The target was a Uma2 family endonuclease from a Hyphomicrobiales bacterium.

Target sequence: MNTPAKLAASHLLTEEQYHILLRTRPEEERWQLIDGVAVMMPPPTLRHQKISGNLFRLLSNAVDATRPDLAVLYESGLRIEGLPAFLPVPDLLVVDTPVGEGSYADRFYLTAEILSDSNTEEYISLKVQRYAQHPDNLHSLIVSQREICVEVWSRAKDWKGFVLRSADDLLELPEFGFRRELRDLYRGTPLA

Starting minibinder sequence: MARVRWINGDPRELSEAISAGDVDEILLETRDDDGNTLLIPLKRDPETGVWTARLAEVREAVQ

Folding the sequences together gives this model.
């Protein structure tokens, strides 16, 4: 393998350059753009998928019942005005209905991330910090797949994190009529 | 030591290099919409296995 002449410097990607990268990649690769760095997300585990699916179903039922003006999306990208090099793909997203024709949500009311082994604490902290900058976002959830643990970051609490660690702890998202014990998120996994 | 592979923009070659697990760094060459060359180094983090990509400065060696 031959490398071209010495590369001068490593720079950050613009959104446009990121999309050019994506056009070279097969659709099964899952990418996101985090402060100008493109990151390939690893394939999710079955446990990740089970937890994500539980939360999607439970949250969608609550949203459909109490906020029919909203919808829950999975694995959908978002944008935040003023952060052009930040195009993450959270596991779940709550948005307005009907949804638009584009690939990115410009307005959202909740993000949820089910952690994988590839996420670092700093990486997740950065995402939460950026999600808090969106004026309409009400909650960002960080859900562990390794133990029963949910971090809740909420606008109503000035974006101070709160941690739920017991199977019978209540996750409450009153804006969506959602109230469930953590065990319901973990049902069908070894953690239950 | 990092293992490096030069990939001239073919998506199948890049996917094969990543899947083979024989390389830790790949230099993708492609073009933007104006026809300018983009060099995009991809690196695998040895601790996490996660691939990331950044932009390299566009310079060609002068022969």
């Amino acid at each position: 393998m031959n490398t071209p002449a010495k590369l001068a410097a490593s720079h950050l990607l613009t959104e446009e350059q990121y999309h050019i990268l994506l056009r070279t990649r097969p659709e099964e690769e899952r990418w996101q753009l985090i402060d100008g760095v493109a990151v390939m997300m690893p394939p999710p585990t079955l446990r990740h998928q089970k937890i994500s699916g539980n939360l999607f179903r439970l949250l969608s039922n609550a949203v459909d019942a109490t906020r029919p003006d909203l919808a829950v999306l999975y694995e959908s990208g978002l944008r935040i005005e003023g952060l052009p090099a930040f195009l993450p793909v959270p596991d779940l997203l709550v948005v307005d209905t009907p949804v638009g024709e584009g690939s990115y949500a410009d307005r959202f009311y909740l993000t949820a991330e089910i952690l994988s082994d590839s996420n670092t604490e700093e990486y997740i902290s950065l995402k939460v910090q950026r999600y808090a900058q969106h004026p309409d976002n009400l909650h960002s959830l960080i859900v562990s797949q390794r133990e029963i643990c949910v971090e809740v970051w909420s606008r109503a609490k000035d974006w101070k994190g709160f941690v739920l660690r017991s199977a019978d702890d209540l996750l409450e998202l009153p804006e969506f009529g959602f109230r469930r014990e953590l065990r319901d998120l973990y049902r069908g996994t070894p953690l239950a | 030591m990092a293992r490096v592979r030069w990939i001239n923009g073919d998506p199948r070659e890049l996917s094969e290099a990543i899947s083979a697990g024989d390389v830790d760094e790949i230099l993708l060459e492609t073009r933007d919409d104006d026809g300018n060359t983009l060099l995009i180094p991809l690196k695998r983090d040895p601790e996490t296995g996660v691939w990331t990509a950044r932009l390299a400065e566009v310079r060609e060696a002068v022969q």

Every structure and binding outcome here was computed rather than measured.

## Candidate 1: D32L and L38I

The binder's D32 grazed the target's I20, while L38 rested against Q17 and I20. According to the prediction, the D32L/L38I variant bound far worse than the starting design, which served as the reference. No reliable pose emerged, leaving open whether the lost charge or the changed branching was responsible.

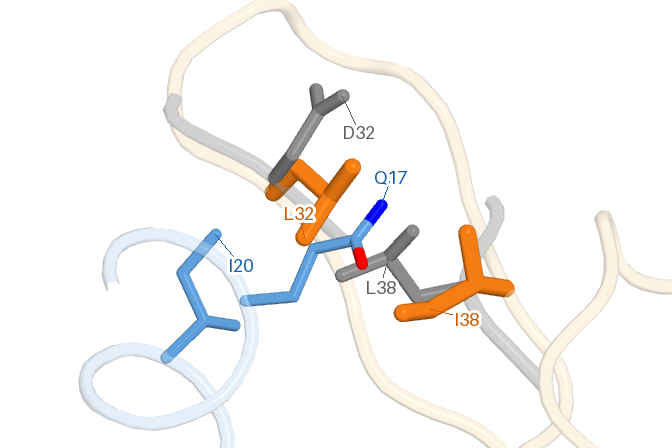
L38I and D32L beside target Q17 and I20, with old side chains gray, new ones orange and target residues blue. Only one of the repeated predictions is pictured each time, with dashes for its possible hydrogen bonds; the description keeps to bonds found in a majority of the models.

## Candidate 2: R5L and D33Q

Binder R5 had no lasting target contact; D33 formed a salt bridge with the target's R23, close to the like-charged E16. Once R5L and D33Q were introduced, predicted binding became much weaker. The complex could not be modelled reliably. Neutral glutamine would relieve repulsion but forfeit the salt bridge, perhaps a poor exchange.

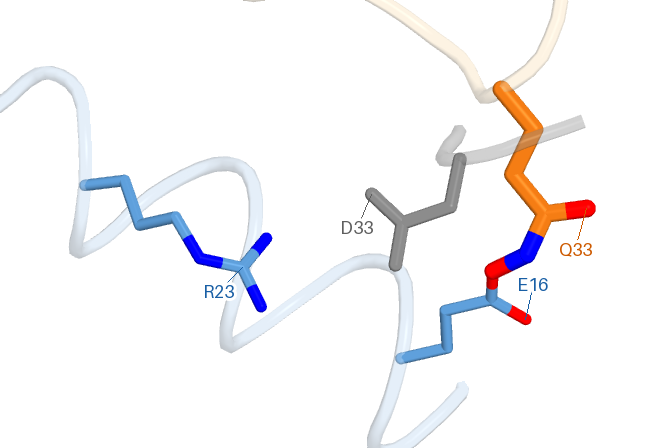
D33Q with target E16 and R23.

## Candidate 3: L27F and A53F

Binder L27 lay against target L7. A53 touched the target's W31 and shared a backbone hydrogen bond with A38. With L27F and A53F, the design was predicted to be a far poorer binder than the reference. Its placement was uncertain; a bulky ring at 53 may have crowded the paired strands.

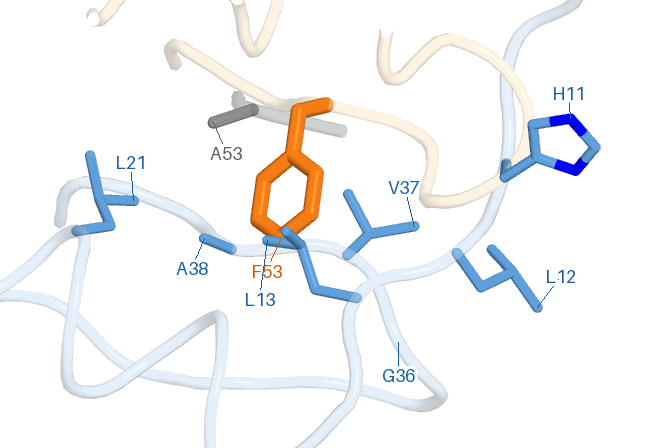
A53F amid target H11, L13, L21, V37 and A38.

## Candidate 4: L27A and D32V

These substitutions revisited the binder side chains beside target L7 and I20, respectively. With L27A and D32V, computed binding suffered greatly. No dependable pose was found. Alanine offered less nonpolar surface to L7, though losing the aspartate could equally have mattered.

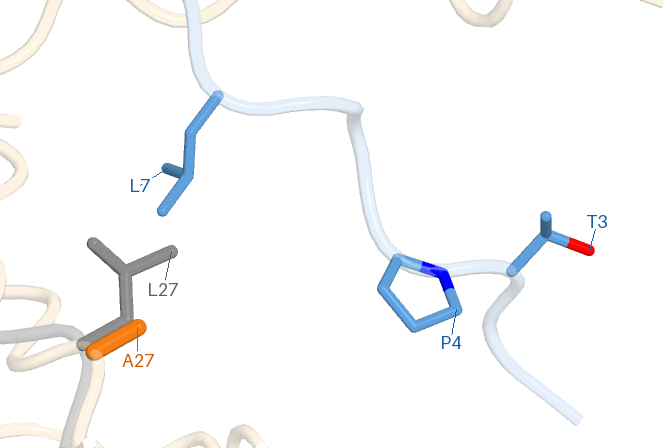
L27A near target T3, P4 and L7.

## Candidate 5: R12E and S15T

In the binder's first helix, R12 made no persistent target contact, and S15 hydrogen-bonded to target R25. Carrying R12E and S15T, the modelled complex appeared more stable, and this candidate became the reference. T15 kept the hydrogen bond, E12 found no partner, and binder P11 lost contact with target T24. The contacts did not explain the gain, although a more negative helix might suit the neighborhood of R25.

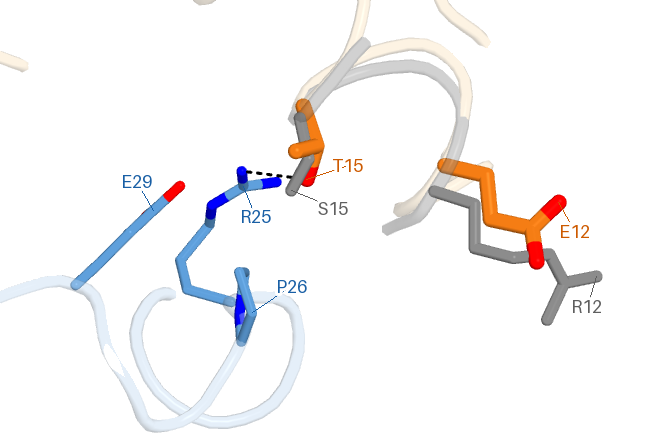
S15T and R12E with target R25, P26 and E29.

## Candidate 6: V50I and L55V

V50, in the binder's fourth strand, touched target S118. L55, just beyond that strand, lay against the target's H11, L13 and Q17 and made a backbone hydrogen bond to H11. The predicted interaction benefited from V50I and L55V, and both were carried forward.

V55 preserved the leucine's contacts, while I50 brushed target V39, M40, P42 and T120. Binder P11, R54 and A56 gained contacts with target T24, S10 and L7, respectively. The pair may have let the binder seat more snugly.

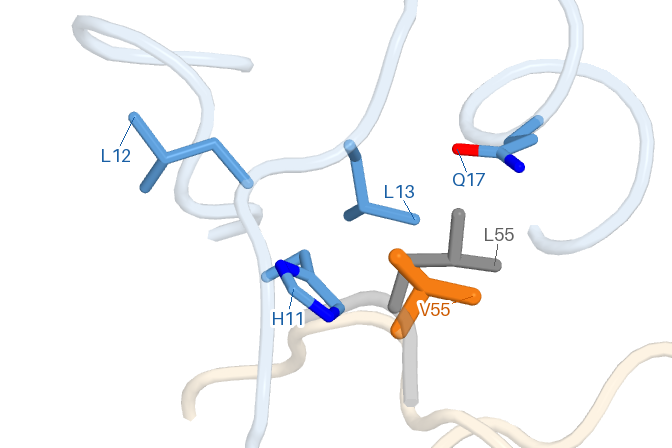
L55V beside target H11, L12, L13 and Q17.

## Candidate 7: I18D and R54I

Binder I18 lightly touched target R25, E29 and M40, and R54 lay against S10. According to the prediction, the I18D/R54I variant bound far worse than the reference. The binder shifted: D18 held no lasting contact, I54 met target V37, and binder P11 and L14 left target T24 and R25, although other contacts formed. An acid probably suited the surroundings of E29 and M40 poorly.

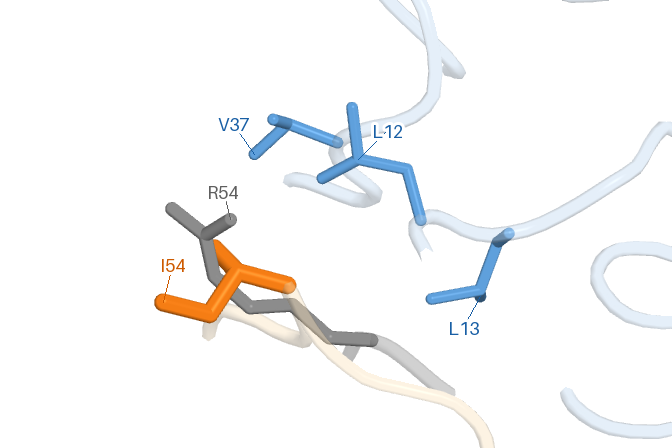
R54I with target L12, L13 and V37.

## Candidate 8: L28V and I50A

Binder L28 skimmed target L21 and T24, as I50 did the patch around V39 and P42. Once L28V and I50A were introduced, the design became a much weaker binder in the model. It had no trustworthy pose. Both side chains had shrunk, plausibly leaving these surfaces out of reach.

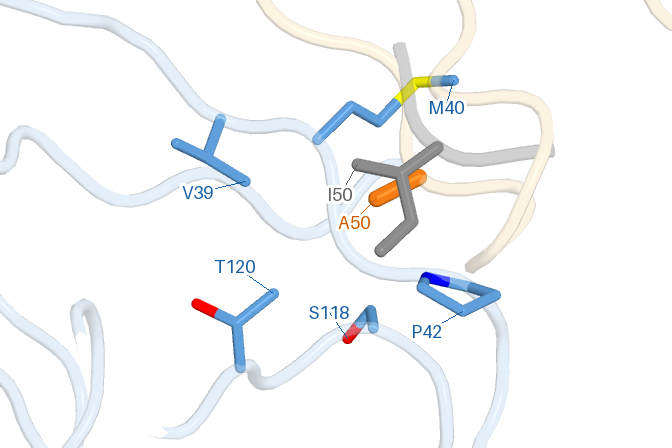
I50A facing target V39, M40, P42, S118 and T120.

## Candidate 9: A53S and R54M

The backbone of binder A53 bonded to target A38, and R54 touched target S10. A53S with R54M gave a poorer predicted binder than the reference. S53 retained the backbone bond and binder I50 gained target M41, but M54 exchanged S10 for glancing contacts with H11, L12 and L13. Either that exchange or a hydroxyl in nonpolar surroundings could have been costly.

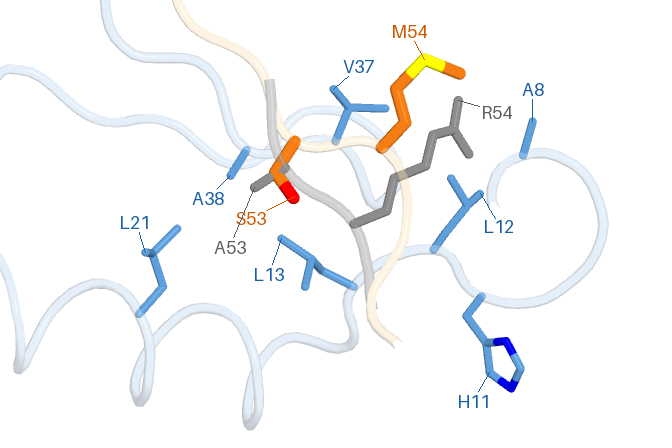
A53S and R54M near target H11, L12, L13, V37 and A38.

## Candidate 10: L42Y and R59K

L42, in the binder's third strand, contacted target W31, while R59 in its tail contacted target A8. With L42Y and R59K, predicted binding suffered heavily. No convincing arrangement was obtained. Tyrosine may have been too bulky, or lysine, despite its charge, an inadequate stand-in for arginine.

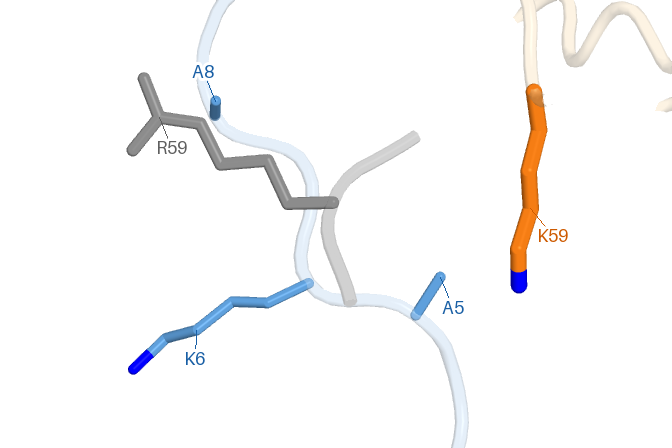
R59K near target A5, K6 and A8.

## Candidate 11: V58I and R59L

Binder V58 and R59 rested on target A5 and A8, respectively. Carrying V58I and R59L, the computed complex appeared far less stable than the reference. Both new residues only grazed target K6, and binder P11, V55 and A56 lost target T24, Q17 and L7, respectively. Changes in the tail seemed to loosen the wider interface.

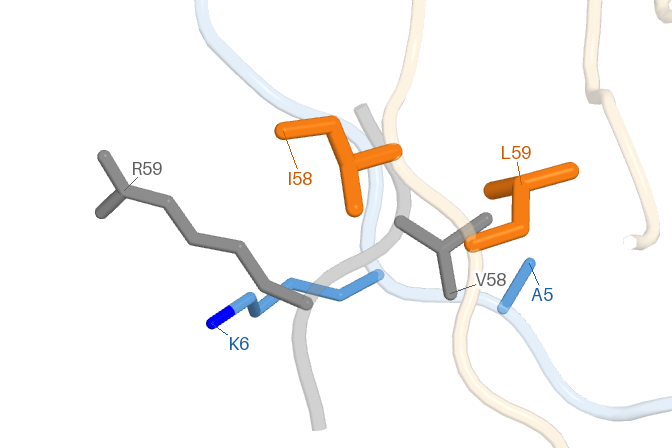
R59L and V58I beside target A5 and K6.

## Candidate 12: D32N and R54I

Binder D32 lay at the edge of target I20, and R54 against S10. The predicted interaction with the D32N/R54I variant suffered severely, and its geometry remained uncertain. Asparagine nearly matches aspartate in shape, which would implicate charge, but R54I had already accompanied a large loss and might have sufficed.

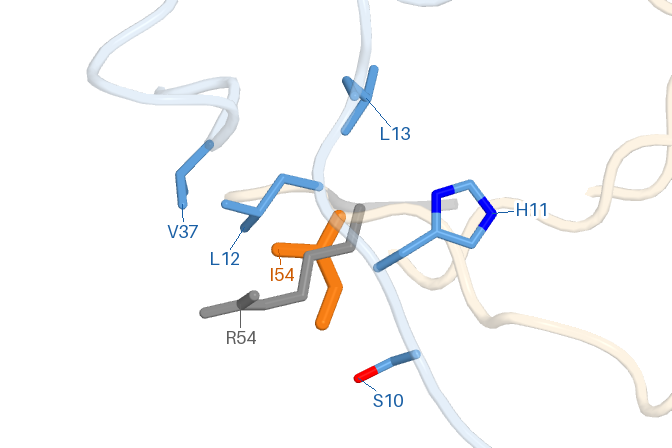
R54I among target S10, H11, L12, L13 and V37.

## Candidate 13: L14F and D32M

Binder L14 leaned on target R25, while D32 just reached I20. According to the prediction, the L14F/D32M variant bound much worse than the reference. Both positions kept their partners, but binder I40 and L42 lost target L21 and W31, and R54 moved from S10 to V37. The larger ring may have pried the surfaces apart.

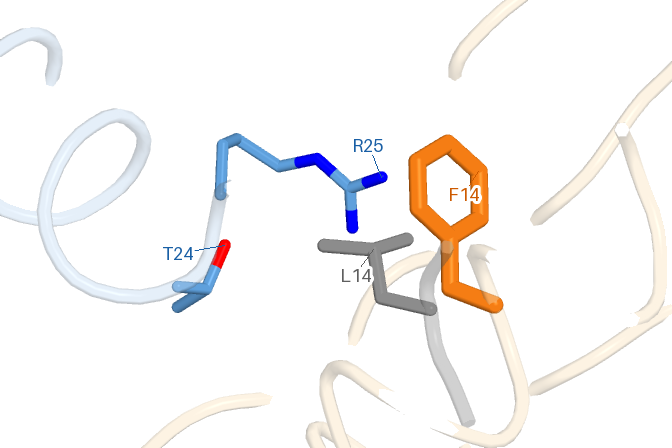
L14F with target T24 and R25.

## Candidate 14: L14F and L38E

Binder L14, beside target R25, was changed together with L38, which covered target Q17 and I20. Once L14F and L38E were introduced, expected binding became far weaker. No pose could be trusted. Burying a carboxylate against I20 would be unfavorable, though the phenylalanine was again a suspect.

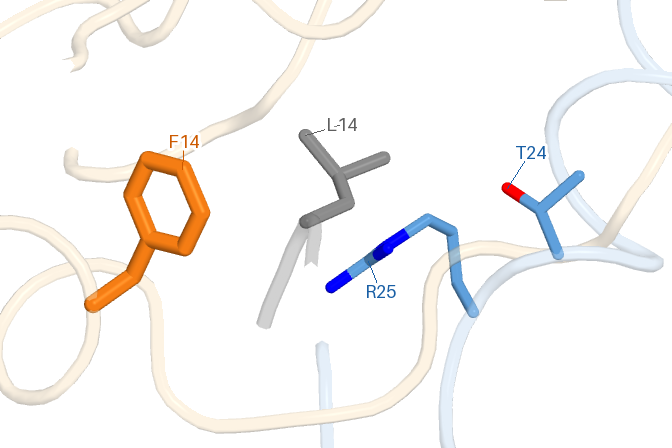
L14F alongside target T24 and R25.

## Candidate 15: V58P and A61K

Binder V58 touched target A5, whereas A61 had no regular partner. V58P with A61K gave a binder predicted to be about on par with the reference, which was retained. P58 brushed target K6, and K61 stayed free. The valine's contact was apparently dispensable, suggesting that R59L had mattered more than V58I in candidate 11.

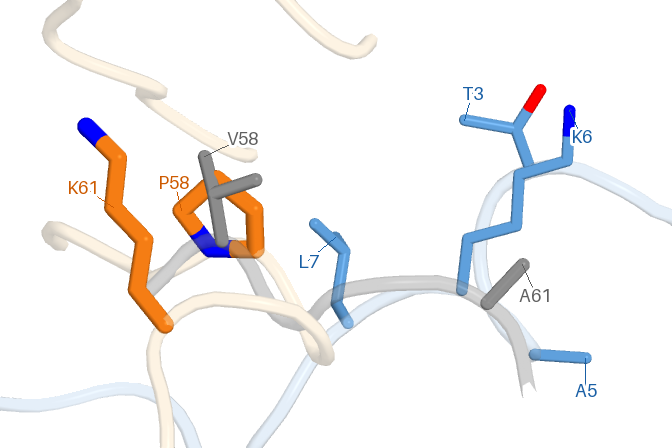
V58P and A61K with target T3, A5, K6 and L7.

## Candidate 16: R54V and E57R

Binder R54 touched target S10; E57 made a backbone hydrogen bond with target A9 and another hydrogen bond to H11. With R54V and E57R, modelled binding suffered greatly. The binder could not be placed with confidence. Reversing the charge may have disrupted recognition of H11, and position 54 had again lost its long polar side chain.

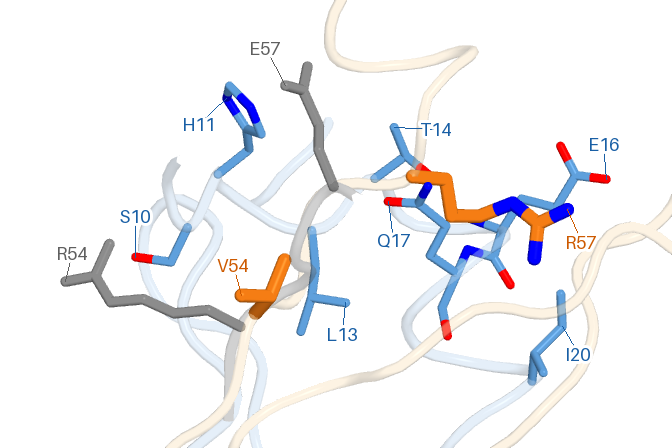
R54V and E57R near target S10, H11, L13, E16 and Q17.

## Candidate 17: D33H and L42G

Binder D33 paired with target R23, and L42 lay against target W31. Carrying D33H and L42G, the predicted complex appeared much less stable than the reference. No credible pose resulted. Histidine could not replace the negative charge, and glycine both removed a nonpolar side chain and probably weakened the strand.

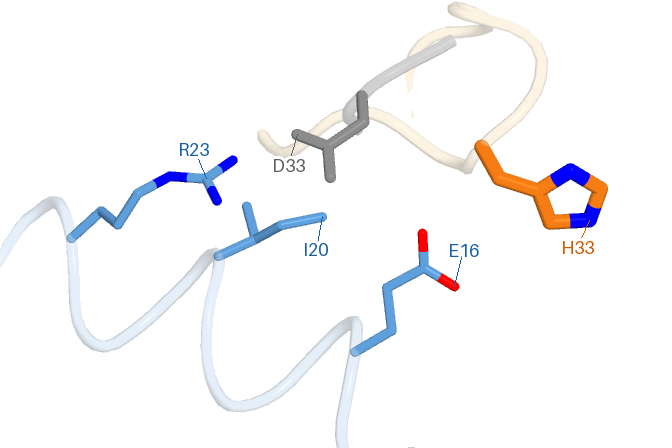
D33H with target E16, I20 and R23.

## Candidate 18: L28Y and V55A

Binder L28 had only marginal contact with target L21 and T24, while V55 touched H11, L13 and Q17. The predicted interaction benefited from L28Y and V55A, and this candidate became the reference.

Y28 settled against target T24. A55 kept the backbone bond and its contacts with H11 and L13, but released Q17. Binder I18 gained target M40, while L42, W51 and A56 lost packing against W31, M40 and L7, respectively. Tyrosine's longer reach and alanine's compactness may both have helped.

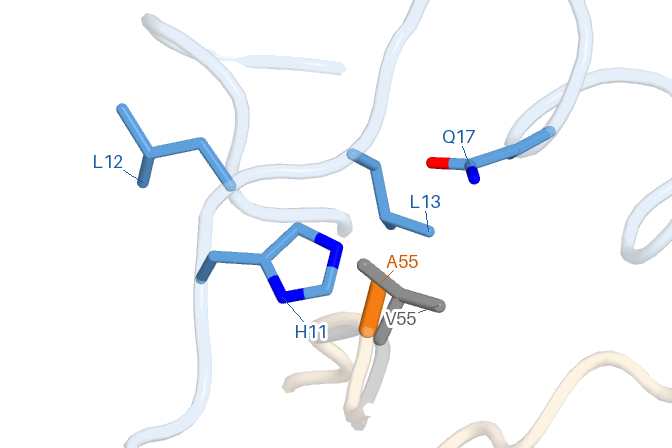
V55A beside target H11, L12, L13 and Q17.

## What the target favored

Candidate 18 was the best design overall, predicted to bind far better than the start, with a confidently modelled interface. It carried R12E, S15T, L28Y, V50I and L55A.

Final sequence: MARVRWINGDPEELTEAISAGDVDEILYETRDDDGNTLLIPLKRDPETGIWTARAAEVREAVQ

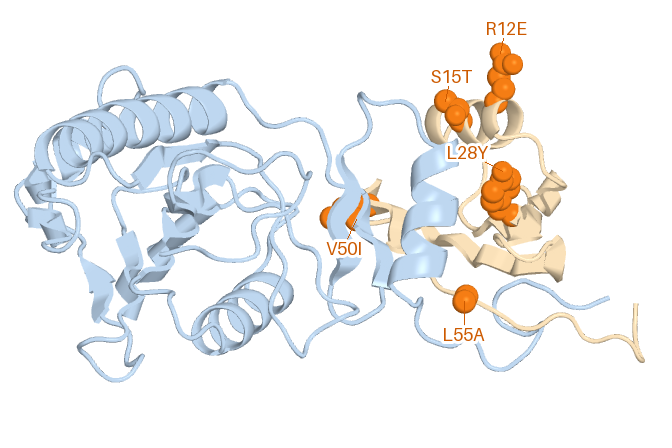
The final complex, with the target pale blue, the binder pale orange and side chains differing from the start as orange spheres.

Substitutions always came in pairs, so individual preferences remained inferences. The predictions favored backbone hydrogen bonds from binder W51, A53 and A55 to target M40, A38 and H11, with T52 against V37 and V39. Alanine suited positions 53 and 55, and isoleucine suited position 50, near target S118.

Along the target's Q17–R25 stretch, they favored nonpolar L38 and I40 against I20 and L21, P11 and a large Y28 against T24, and L14 with a hydroxyl at 15 against R25. Binder I18 supplied nonpolar contact with target M40, and acidic D33 a salt bridge to R23. Binder R54, E57 and R59 held the target's S10, H11 and A8.

Predicted losses accompanied replacing binder L27, D32, D33, L38, L42, R54, E57 or R59, placing phenylalanine at 14 or 53, adding an acid at 18, or shrinking 28 and 50 together. The models favored avoiding those changes, and notably preferred the charged residues at 32, 54 and 59 to every nonpolar replacement tried.